Reading a nanobody's modelled grip on an HxlR-family regulator

The target is a DNA-binding regulator of the HxlR family from the archaeon Methanococcus voltae, possibly a single domain of it. HxlR proteins are transcription factors that bind DNA through a winged helix-turn-helix fold.

Target sequence: MILKSLSKSNMRKILEIIKEHEQIYFGELMDISEISKGALGRAIRELYELKIIGKKEVTGTYKFPRTYYYLTPIGKKAFEIFNLGDELDNEIMNFNVQVLENNGVIANKIENLEFSINNCEKKN

The binder is a nanobody, a single antibody domain that makes most of its contacts through three loops, CDR1, CDR2 and CDR3.

Starting nanobody sequence: EVQLVESGGGLVQAGGSLRLSCVASGIILEDQSTAWYRQPPGNERDWVATIRKGRIYYADSVKGRFTVSRDNAKNTLYLQMNSLEPEDTATYYCWDYDNEIWGQGTLVTVSS

Folding the sequences together gives this model.
Amino acid sequence: MILKSLSKSNMRKILEIIKEHEQIYFGELMDISEISKGALGRAIRELYELKIIGKKEVTGTYKFPRTYYYLTPIGKKAFEIFNLGDELDNEIMNFNVQVLENNGVIANKIENLEFSINNCEKKN
Amino acid sequence: EVQLVESGGGLVQAGGSLRLSCVASGIILEDQSTAWYRQPPGNERDWVATIRKGRIYYADSVKGRFTVSRDNAKNTLYLQMNSLEPEDTATYYCWDYDNEIWGQGTLVTVSS
């Protein structure tokens, strides 16, 4: 449930922007993320219903109360999931580098063995 | 009364540069979240850049060409536009997210 939602397009980007700010208006989030109004609205609703983000009405300007979005404690834990995913991606990348290096060594050994076999046959 | 007044627009050749200013009154820009928008002729307003809590964000279309700065002593937001293209032709607006106030706009025309 939560992992499925967090893996959807734009969710991490949205949460990173909210995390970077103590509180952020919808309009600011829409501009900074460059996500369409409709897609952002759906994502925010999903994140809010999952308790990953909260909303707060604040009278900090001259004319109207404004709704800010912020990370809940659950939302802050979501970055542990993202961080672990990044760590695993790095471990996979490092493994692939090691495999390529080992395959290069194995490929060289096979070529050298094949060359040695061919040379022995020619002598005979 | 909160007011935003843009200036610095004009006619410029492609490849040229302009600097726009947005002077604020009735608010302190340092405490605000503020943006530049532009409206090309016959089109909707497009987001250009935002400054919020000392962080500056740019639309992909202007990254590397446009720079936002703020002079807190003059309560003025700037947009430095370099390497201008005809597609940058638009009326440029200053927007304050907190008060939801637009400036009057300043026209930039980039000739080919």
């Amino acid at each position: 449930m939560i992992l499925k939602s967090l893996s959807k397009s734009n969710m991490r980007k949205i949460l990173e922007i909210i995390k970077e700010h103590e509180q952020i208006y919808f309009g600011e989030l829409m501009d900074i993320s460059e996500i369409s109004k409709g897609a952002l609205g759906r994502a925010i609703r999903e994140l809010y219903e999952l308790k990953i983000i909260g909303k707060k009405e604040v009278t900090g300007t001259y004319k109207f109360p404004r709704t800010y979005y912020y990370l809940t404690p659950i939302g802050k834990k979501a970055f542990e999931i993202f961080n672990l995913g990044d760590e695993l991606d790095n471990e996979i990348m490092n493994f692939n580098v090691q495999v390529l290096e080992n395959n290069g060594v194995i490929a060289n050994k096979i070529e050298n063995l094949e060359f040695s076999i061919n040379n022995c046959e020619k002598k005979n | 009364e909160v007011q935003l007044v843009e200036s610095g627009g004009g006619l410029v050749q492609a490849g040229g540069s302009l600097r726009l200013s947005c002077v604020a009154s009735g608010i302190i820009l340092e405490d605000q979240s503020t943006a530049w928008y532009r409206q090309p002729p016959g089109n909707e307003r497009d987001w250009v850049a935002t400054i919020r809590k000392g962080r500056i964000y740019y639309a992909d279309s202007v990254k590397g060409r446009f720079t936002v700065s703020r002079d807190n002593a003059k309560n003025t937001l700037y947009l430095q536009m370099n390497s201008l293209e005809p597609e940058d032709t638009a009326t440029y607006y200053c927007w304050d997210y907190d008060n939801e106030i637009w400036g009057q706009g300043t026209l930039v025309t980039v000739s080919s």

Residue numbers simply count along each chain as shown, so they differ from standard antibody numbering. The site on the target runs from E20 to E34 and includes T61, Y62, F64 and R66. It is rich in acids (E20, E28, D31, E34), with H21, I24, Y25, I32 and Y62 adding greasy or aromatic surface. Nothing here was tested at the bench: the structures, and every effect on binding, are a model's predictions. Each candidate is compared with the parent, the best design so far.

The first candidate combines R52H, Y57L and N99Q. In the parent, R52 in CDR2 pairs with the target's E28 and hydrogen-bonds to H21, Y57 in CDR2 hydrogen-bonds to E20 and H21 and lies against I32, and N99 in CDR3 only grazes Y62. Predicted affinity falls sharply, and the parent stays. The model no longer finds a dependable pose. Leucine cannot make tyrosine's hydrogen bonds, which may contribute, but the three substitutions cannot be separated.

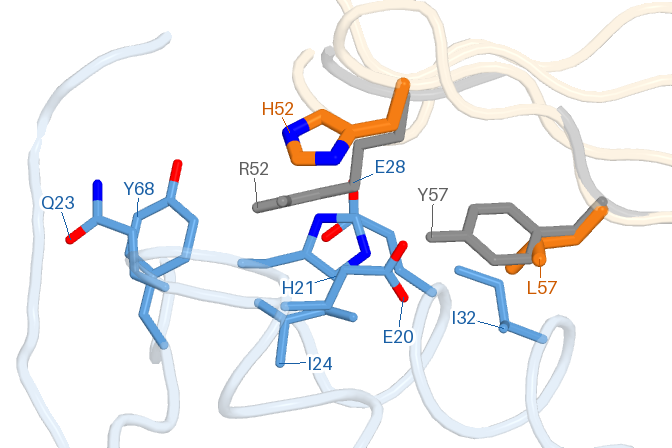
R52H and Y57L laid onto the parent's pose, near the target's E20, H21, E28 and I32, with old side chains gray, new ones orange and target residues blue. Only one of the repeated predictions is pictured each time, with dashes for its possible hydrogen bonds; some don't hold up in repeat predictions, and the text doesn't count them.

Next come I27M in CDR1 with K53N and Y57I in CDR2. I27 has no steady contact, K53 sits at the edge of H21, E22 and Q23, and Y57 holds E20, H21 and I32 as before. The predicted effect is strongly negative, so the parent is kept. Again the pose is lost. Isoleucine is greasy but has neither ring nor hydroxyl, a possible reason, though the trio hides which change matters.

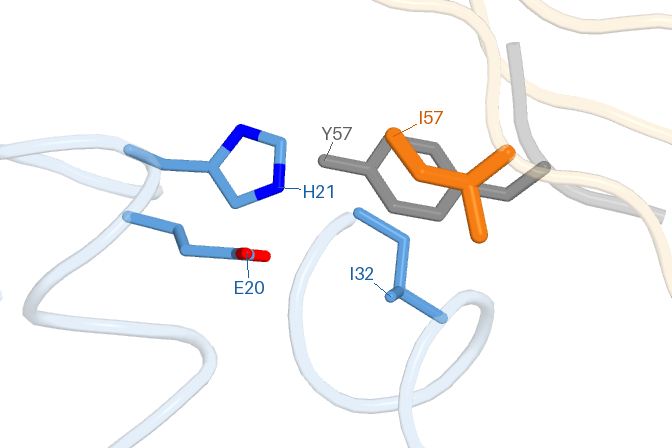
Y57I beside the target's E20, H21 and I32.

Another candidate carries I28T and Q32H in CDR1 and D98K in CDR3. The first two positions touch nothing steadily, while D98 hydrogen-bonds to the target's Y25 and, through its backbone, to R66. Predicted affinity drops a long way, and the parent remains. No reliable pose emerges. Lysine puts a positive charge near the positive R66, which may hurt, but no single substitution can be blamed.

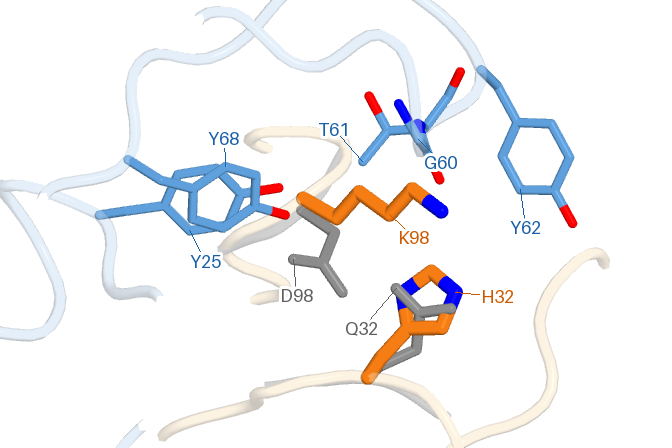
D98K and Q32H laid onto the parent's pose, near the target's Y25, T61 and Y62.

I27K, S33N and R55K follow together. I27 is free of the target, S33 in CDR1 hydrogen-bonds to E28, and R55 in CDR2 forms a salt bridge with E20. The predicted effect is about neutral, and the parent is not replaced. N33 keeps the bond to E28, K55 keeps the salt bridge, and K27 still touches nothing. The likely reason is that polarity at 33 and positive charge at 55 are both preserved.

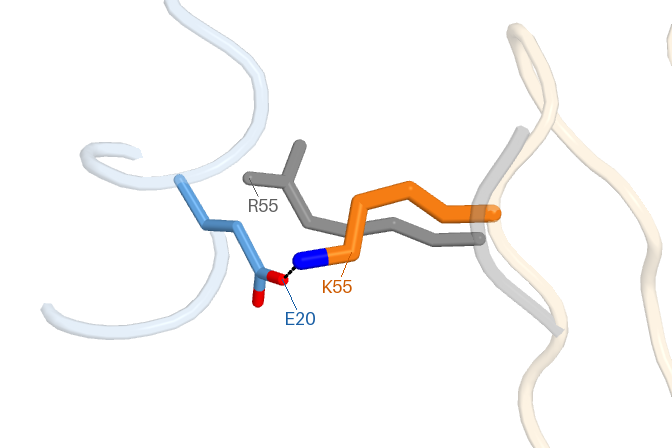
R55K beside the target's E20.

A single substitution comes next: G to R at position 26, in CDR1, where the glycine has no steady contact. Predicted affinity hardly moves, and the parent stays. The arginine finds no steady partner either, so its bulk and charge probably go unused.

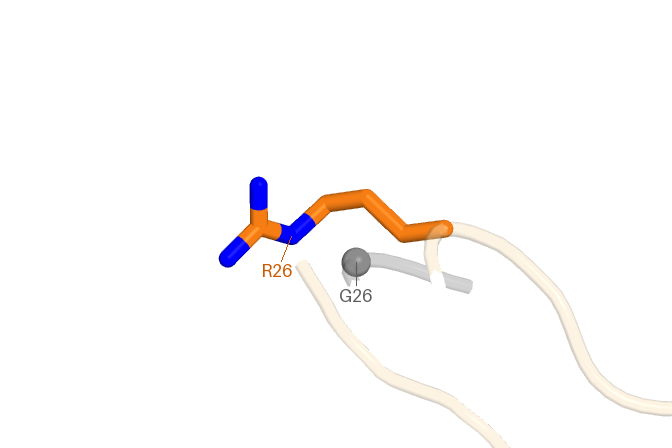
G26R, with no target residue close enough to be drawn.

The following candidate changes three neighbours in CDR3: D98N, N99F and E100T. D98 bonds to Y25 and R66 as described, N99 grazes Y62, and E100 grazes R66. Predicted affinity rises, and this candidate becomes the parent. F99 now lies against T61 and Y62, N98 keeps its backbone bond to R66 but loses the one to Y25, and T100 still only grazes R66. An aromatic ring beside Y62 is a plausible gain, although the trio was not split.

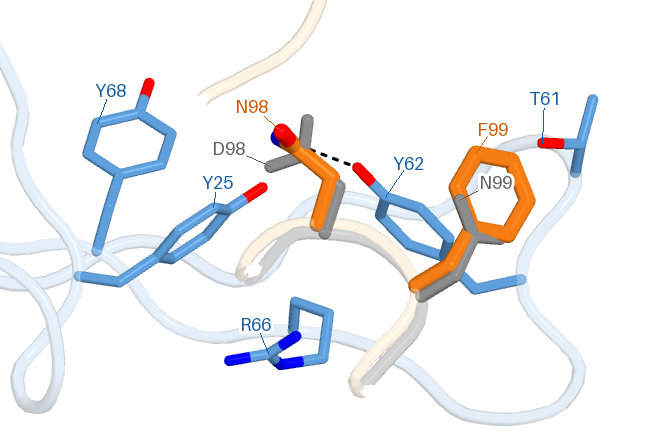
D98N and N99F near the target's Y25, T61, Y62 and R66.

On this new parent, R becomes T at position 52. The arginine pairs with E28, lies along H21 and I24, and hydrogen-bonds to H21 and the backbone of Q23. The predicted effect is close to nil, and the parent holds. T52 keeps only its contacts with H21, and K53, D60 and Y97 each lose a hydrogen bond. The contacts alone do not explain why so much can go at so little predicted cost.

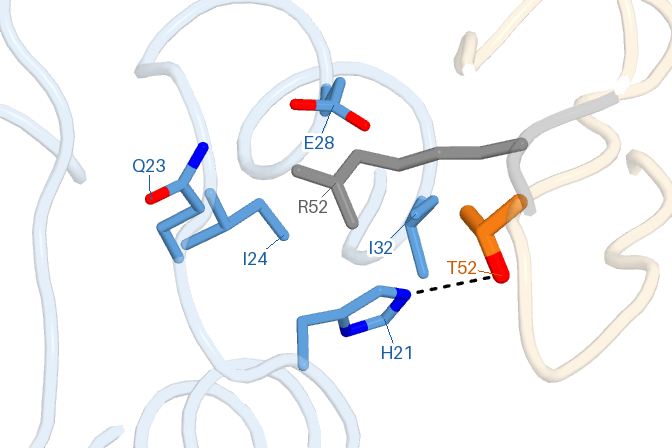
R52T beside the target's H21, Q23, I24 and E28.

The same arginine is then changed from R to K. Predicted affinity rises by a large margin, and R52K is carried forward. K52 keeps the salt bridge with E28, the bond to the backbone of Q23 and the packing on H21 and I24; its own hydrogen bond to H21 is gone, as is K53's to the H21 backbone. Retained positive charge suits E28, but the contacts do not show why lysine should be so much better than arginine.

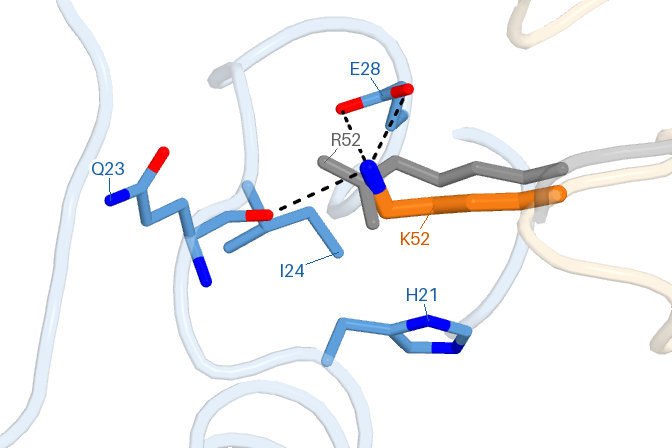
R52K beside the target's H21, Q23, I24 and E28.

Next is S to R at position 33, where the serine hydrogen-bonds to E28. The predicted effect is strongly negative, and the parent stays. The pose can no longer be trusted. Arginine's charge should suit E28, so its much greater size is the likelier problem; asparagine, far smaller, was tolerated here within a trio.

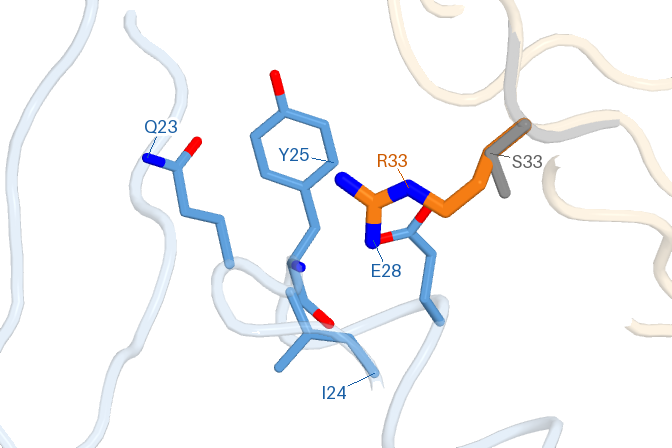
S33R laid onto the parent's pose, near the target's Q23, I24, Y25 and E28.

T50S, K52N and Y97F arrive together. T50 in CDR2 lies against I32, K52 pairs with E28, and Y97 in CDR3 hydrogen-bonds to D31 and packs on G27 and E28. Predicted affinity collapses, leaving the parent in place. No convincing pose survives. Asparagine has no charge to offer E28, a plausible weakness, but this candidate cannot apportion the loss.

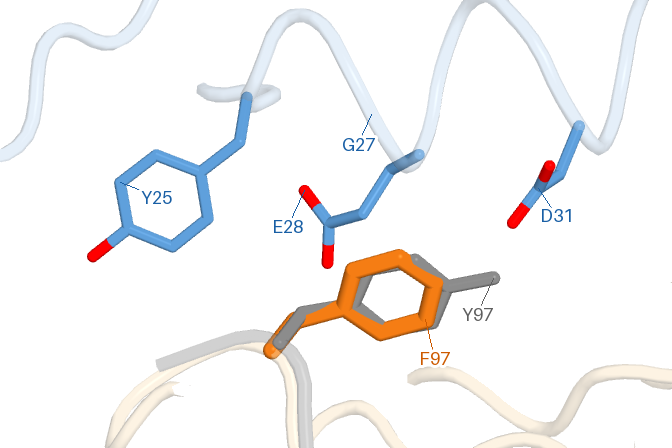
Y97F laid onto the parent's pose, near the target's Y25, G27, E28 and D31.

Position 97 then changes alone, Y to N, in the setting just described, where the tyrosine's backbone also bonds to R66. Predicted affinity falls heavily, and the parent is retained. The modelled arrangement breaks down. Asparagine is polar but much smaller and has no ring, so lost packing is a reasonable explanation.

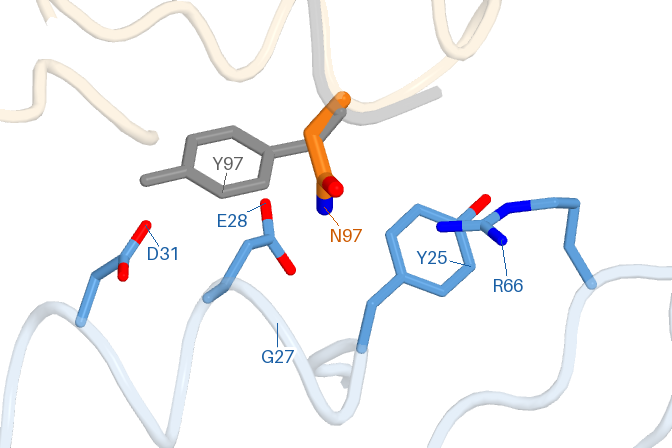
Y97N laid onto the parent's pose, near the target's G27, E28, D31 and R66.

Another lone substitution takes Y to E at position 57, where the tyrosine hydrogen-bonds to H21 and covers H21 and I32. The predicted effect is severe and negative; the parent is unchanged. The complex loses its dependable pose. Glutamate gives up the aromatic ring and brings a negative charge near E20, either of which could account for the fall.

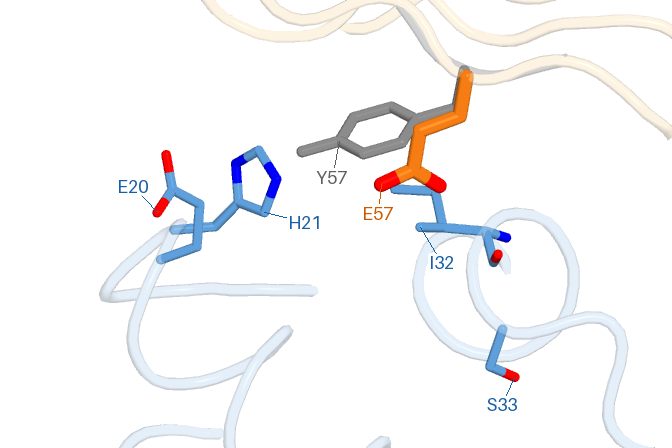
Y57E laid onto the parent's pose, near the target's E20, H21 and I32.

T50I, R55G and A59I form the next candidate, all in CDR2. T50 lies against I32, R55 pairs with E20 and also packs on H21, and A59 skims E34. Predicted affinity again falls far, and the parent stands. The pose is not recovered. Glycine removes the charge that faces E20, a likely handicap, but the two isoleucines may share the blame.

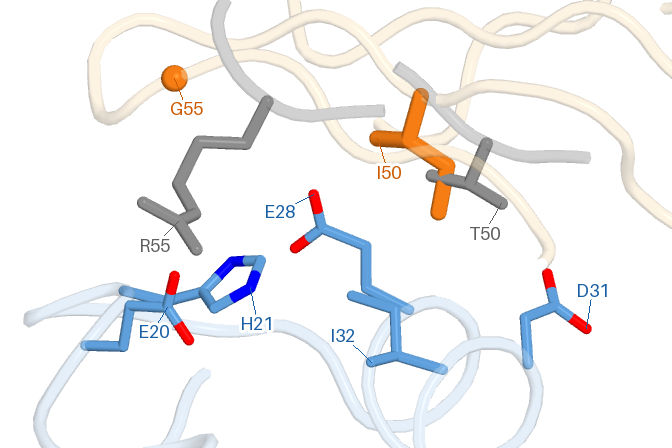
T50I and R55G near the target's E20, H21, D31 and I32.

Now N goes back to D at position 98, where the asparagine hydrogen-bonds to Y25 in the parent's current pose. Predicted affinity is essentially level, and the parent is kept. D98 makes the same bond, which suggests that a small polar side chain is enough here, charged or not.

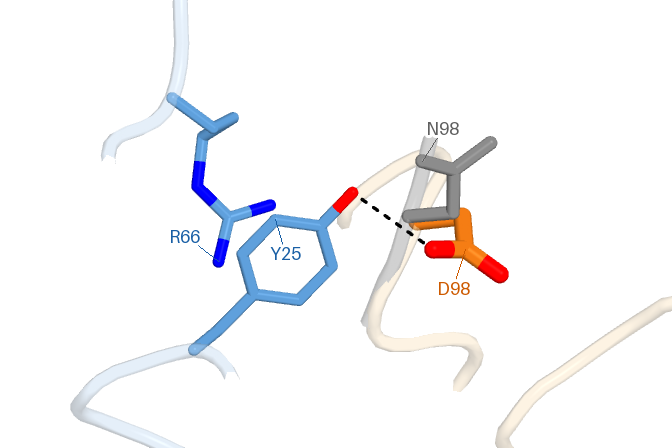
N98D near the target's Y25 and R66.

Y97F returns, this time alone. The tyrosine's contacts are those already listed: D31, G27, E28 and the backbone bond to R66. The predicted effect is markedly negative, and the parent remains. F97 still packs on Y25, G27 and E28, but the contacts with D31 and R66 disappear, and T50 loses I32. Since phenylalanine lacks only the hydroxyl, that group is probably what D31 rewards.

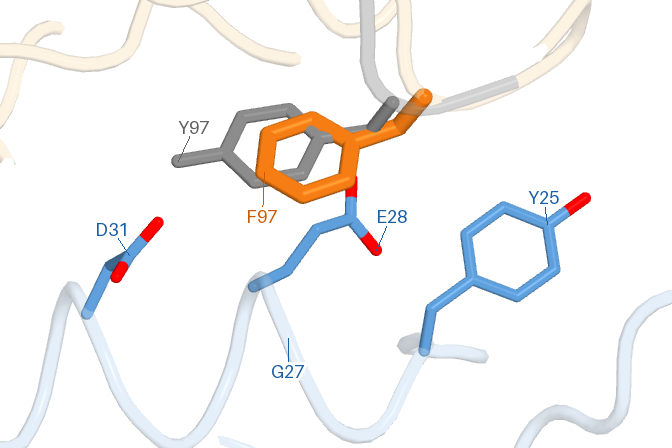
Y97F beside the target's Y25, G27, E28 and D31.

T50V, K52Q and R55K come as a trio, touching I32, E28 and E20 respectively in the parent. Predicted affinity plunges, so the parent holds its place. No firm pose is found. R55K was tolerated earlier in another combination, and glutamine's missing charge may matter at E28, but T50V is not ruled out.

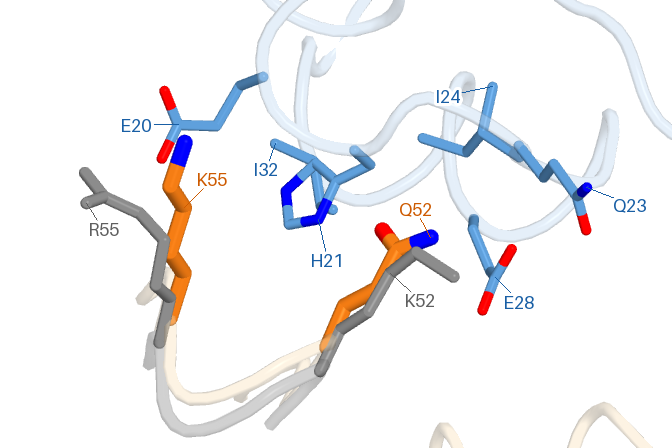
K52Q and R55K laid onto the parent's pose, near the target's E20, H21, Q23 and E28.

Next, K to E at position 52 stands alone, replacing the lysine that pairs with E28. The predicted effect is strongly negative, and the parent is kept. The model's pose falls apart. Glutamate sets like charge against E28, the simplest explanation.

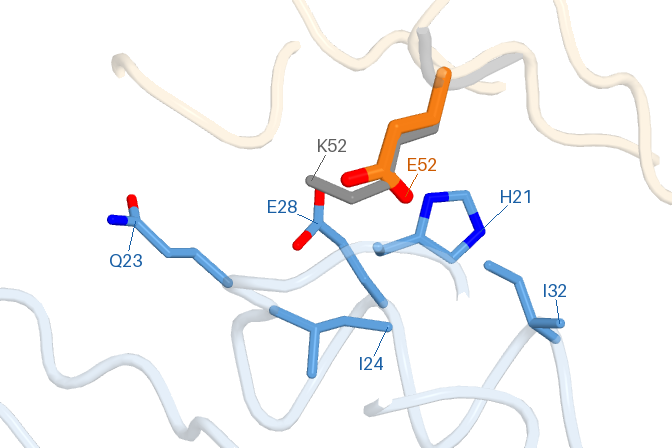
K52E laid onto the parent's pose, near the target's H21, Q23, I24 and E28.

F to Y at position 99 follows, where the phenylalanine lies against Y62. Predicted affinity stays about where it was, and the parent is not displaced. Y99 packs on Y62 too, and N98 gains packing on Y25. The ring seems to be what counts, with the added hydroxyl making little difference.

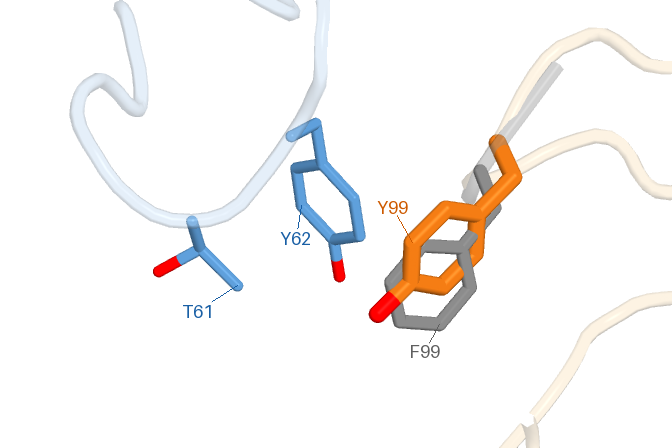
F99Y beside the target's T61 and Y62.

That leaves the parent as the best design overall. It differs from the start by R52K, D98N, N99F and E100T, and its predicted affinity is far higher, though confidence in the modelled interface is only moderate.

Final nanobody sequence: EVQLVESGGGLVQAGGSLRLSCVASGIILEDQSTAWYRQPPGNERDWVATIKKGRIYYADSVKGRFTVSRDNAKNTLYLQMNSLEPEDTATYYCWDYNFTIWGQGTLVTVSS

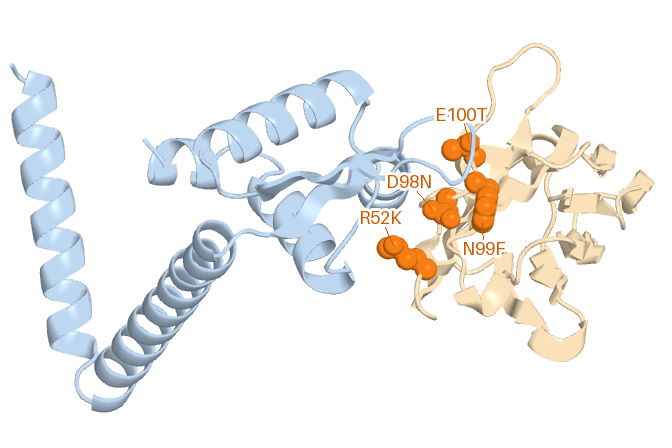
The whole final complex, target pale blue and binder pale orange, with the side chains that differ from the start as orange spheres.

What does this target want from a binder? The predictions favor positive charge facing its acids. At position 52, opposite E28, lysine is the clear preference; threonine merely matched arginine, and glutamate alone was ruinous. At 55, opposite E20, arginine is the safe choice, with lysine tolerated in one trio but not in another.

Position 97 favors tyrosine, ring and hydroxyl together, since both phenylalanine and asparagine failed alone. Tyrosine is also favored at 57: glutamate failed alone, while leucine and isoleucine failed only in company. Position 33 suits a small polar residue and not arginine. Position 98 accepts asparagine or aspartate, and 99 appears to like an aromatic ring against Y62, though its gain came within a trio.

Threonine at 50 is best left alone, although its replacements were never tried singly. Position 26 makes no steady contact and offers little to gain. Above all, the predictions advise against acids opposite E28 or near E20, and against bulk at position 33.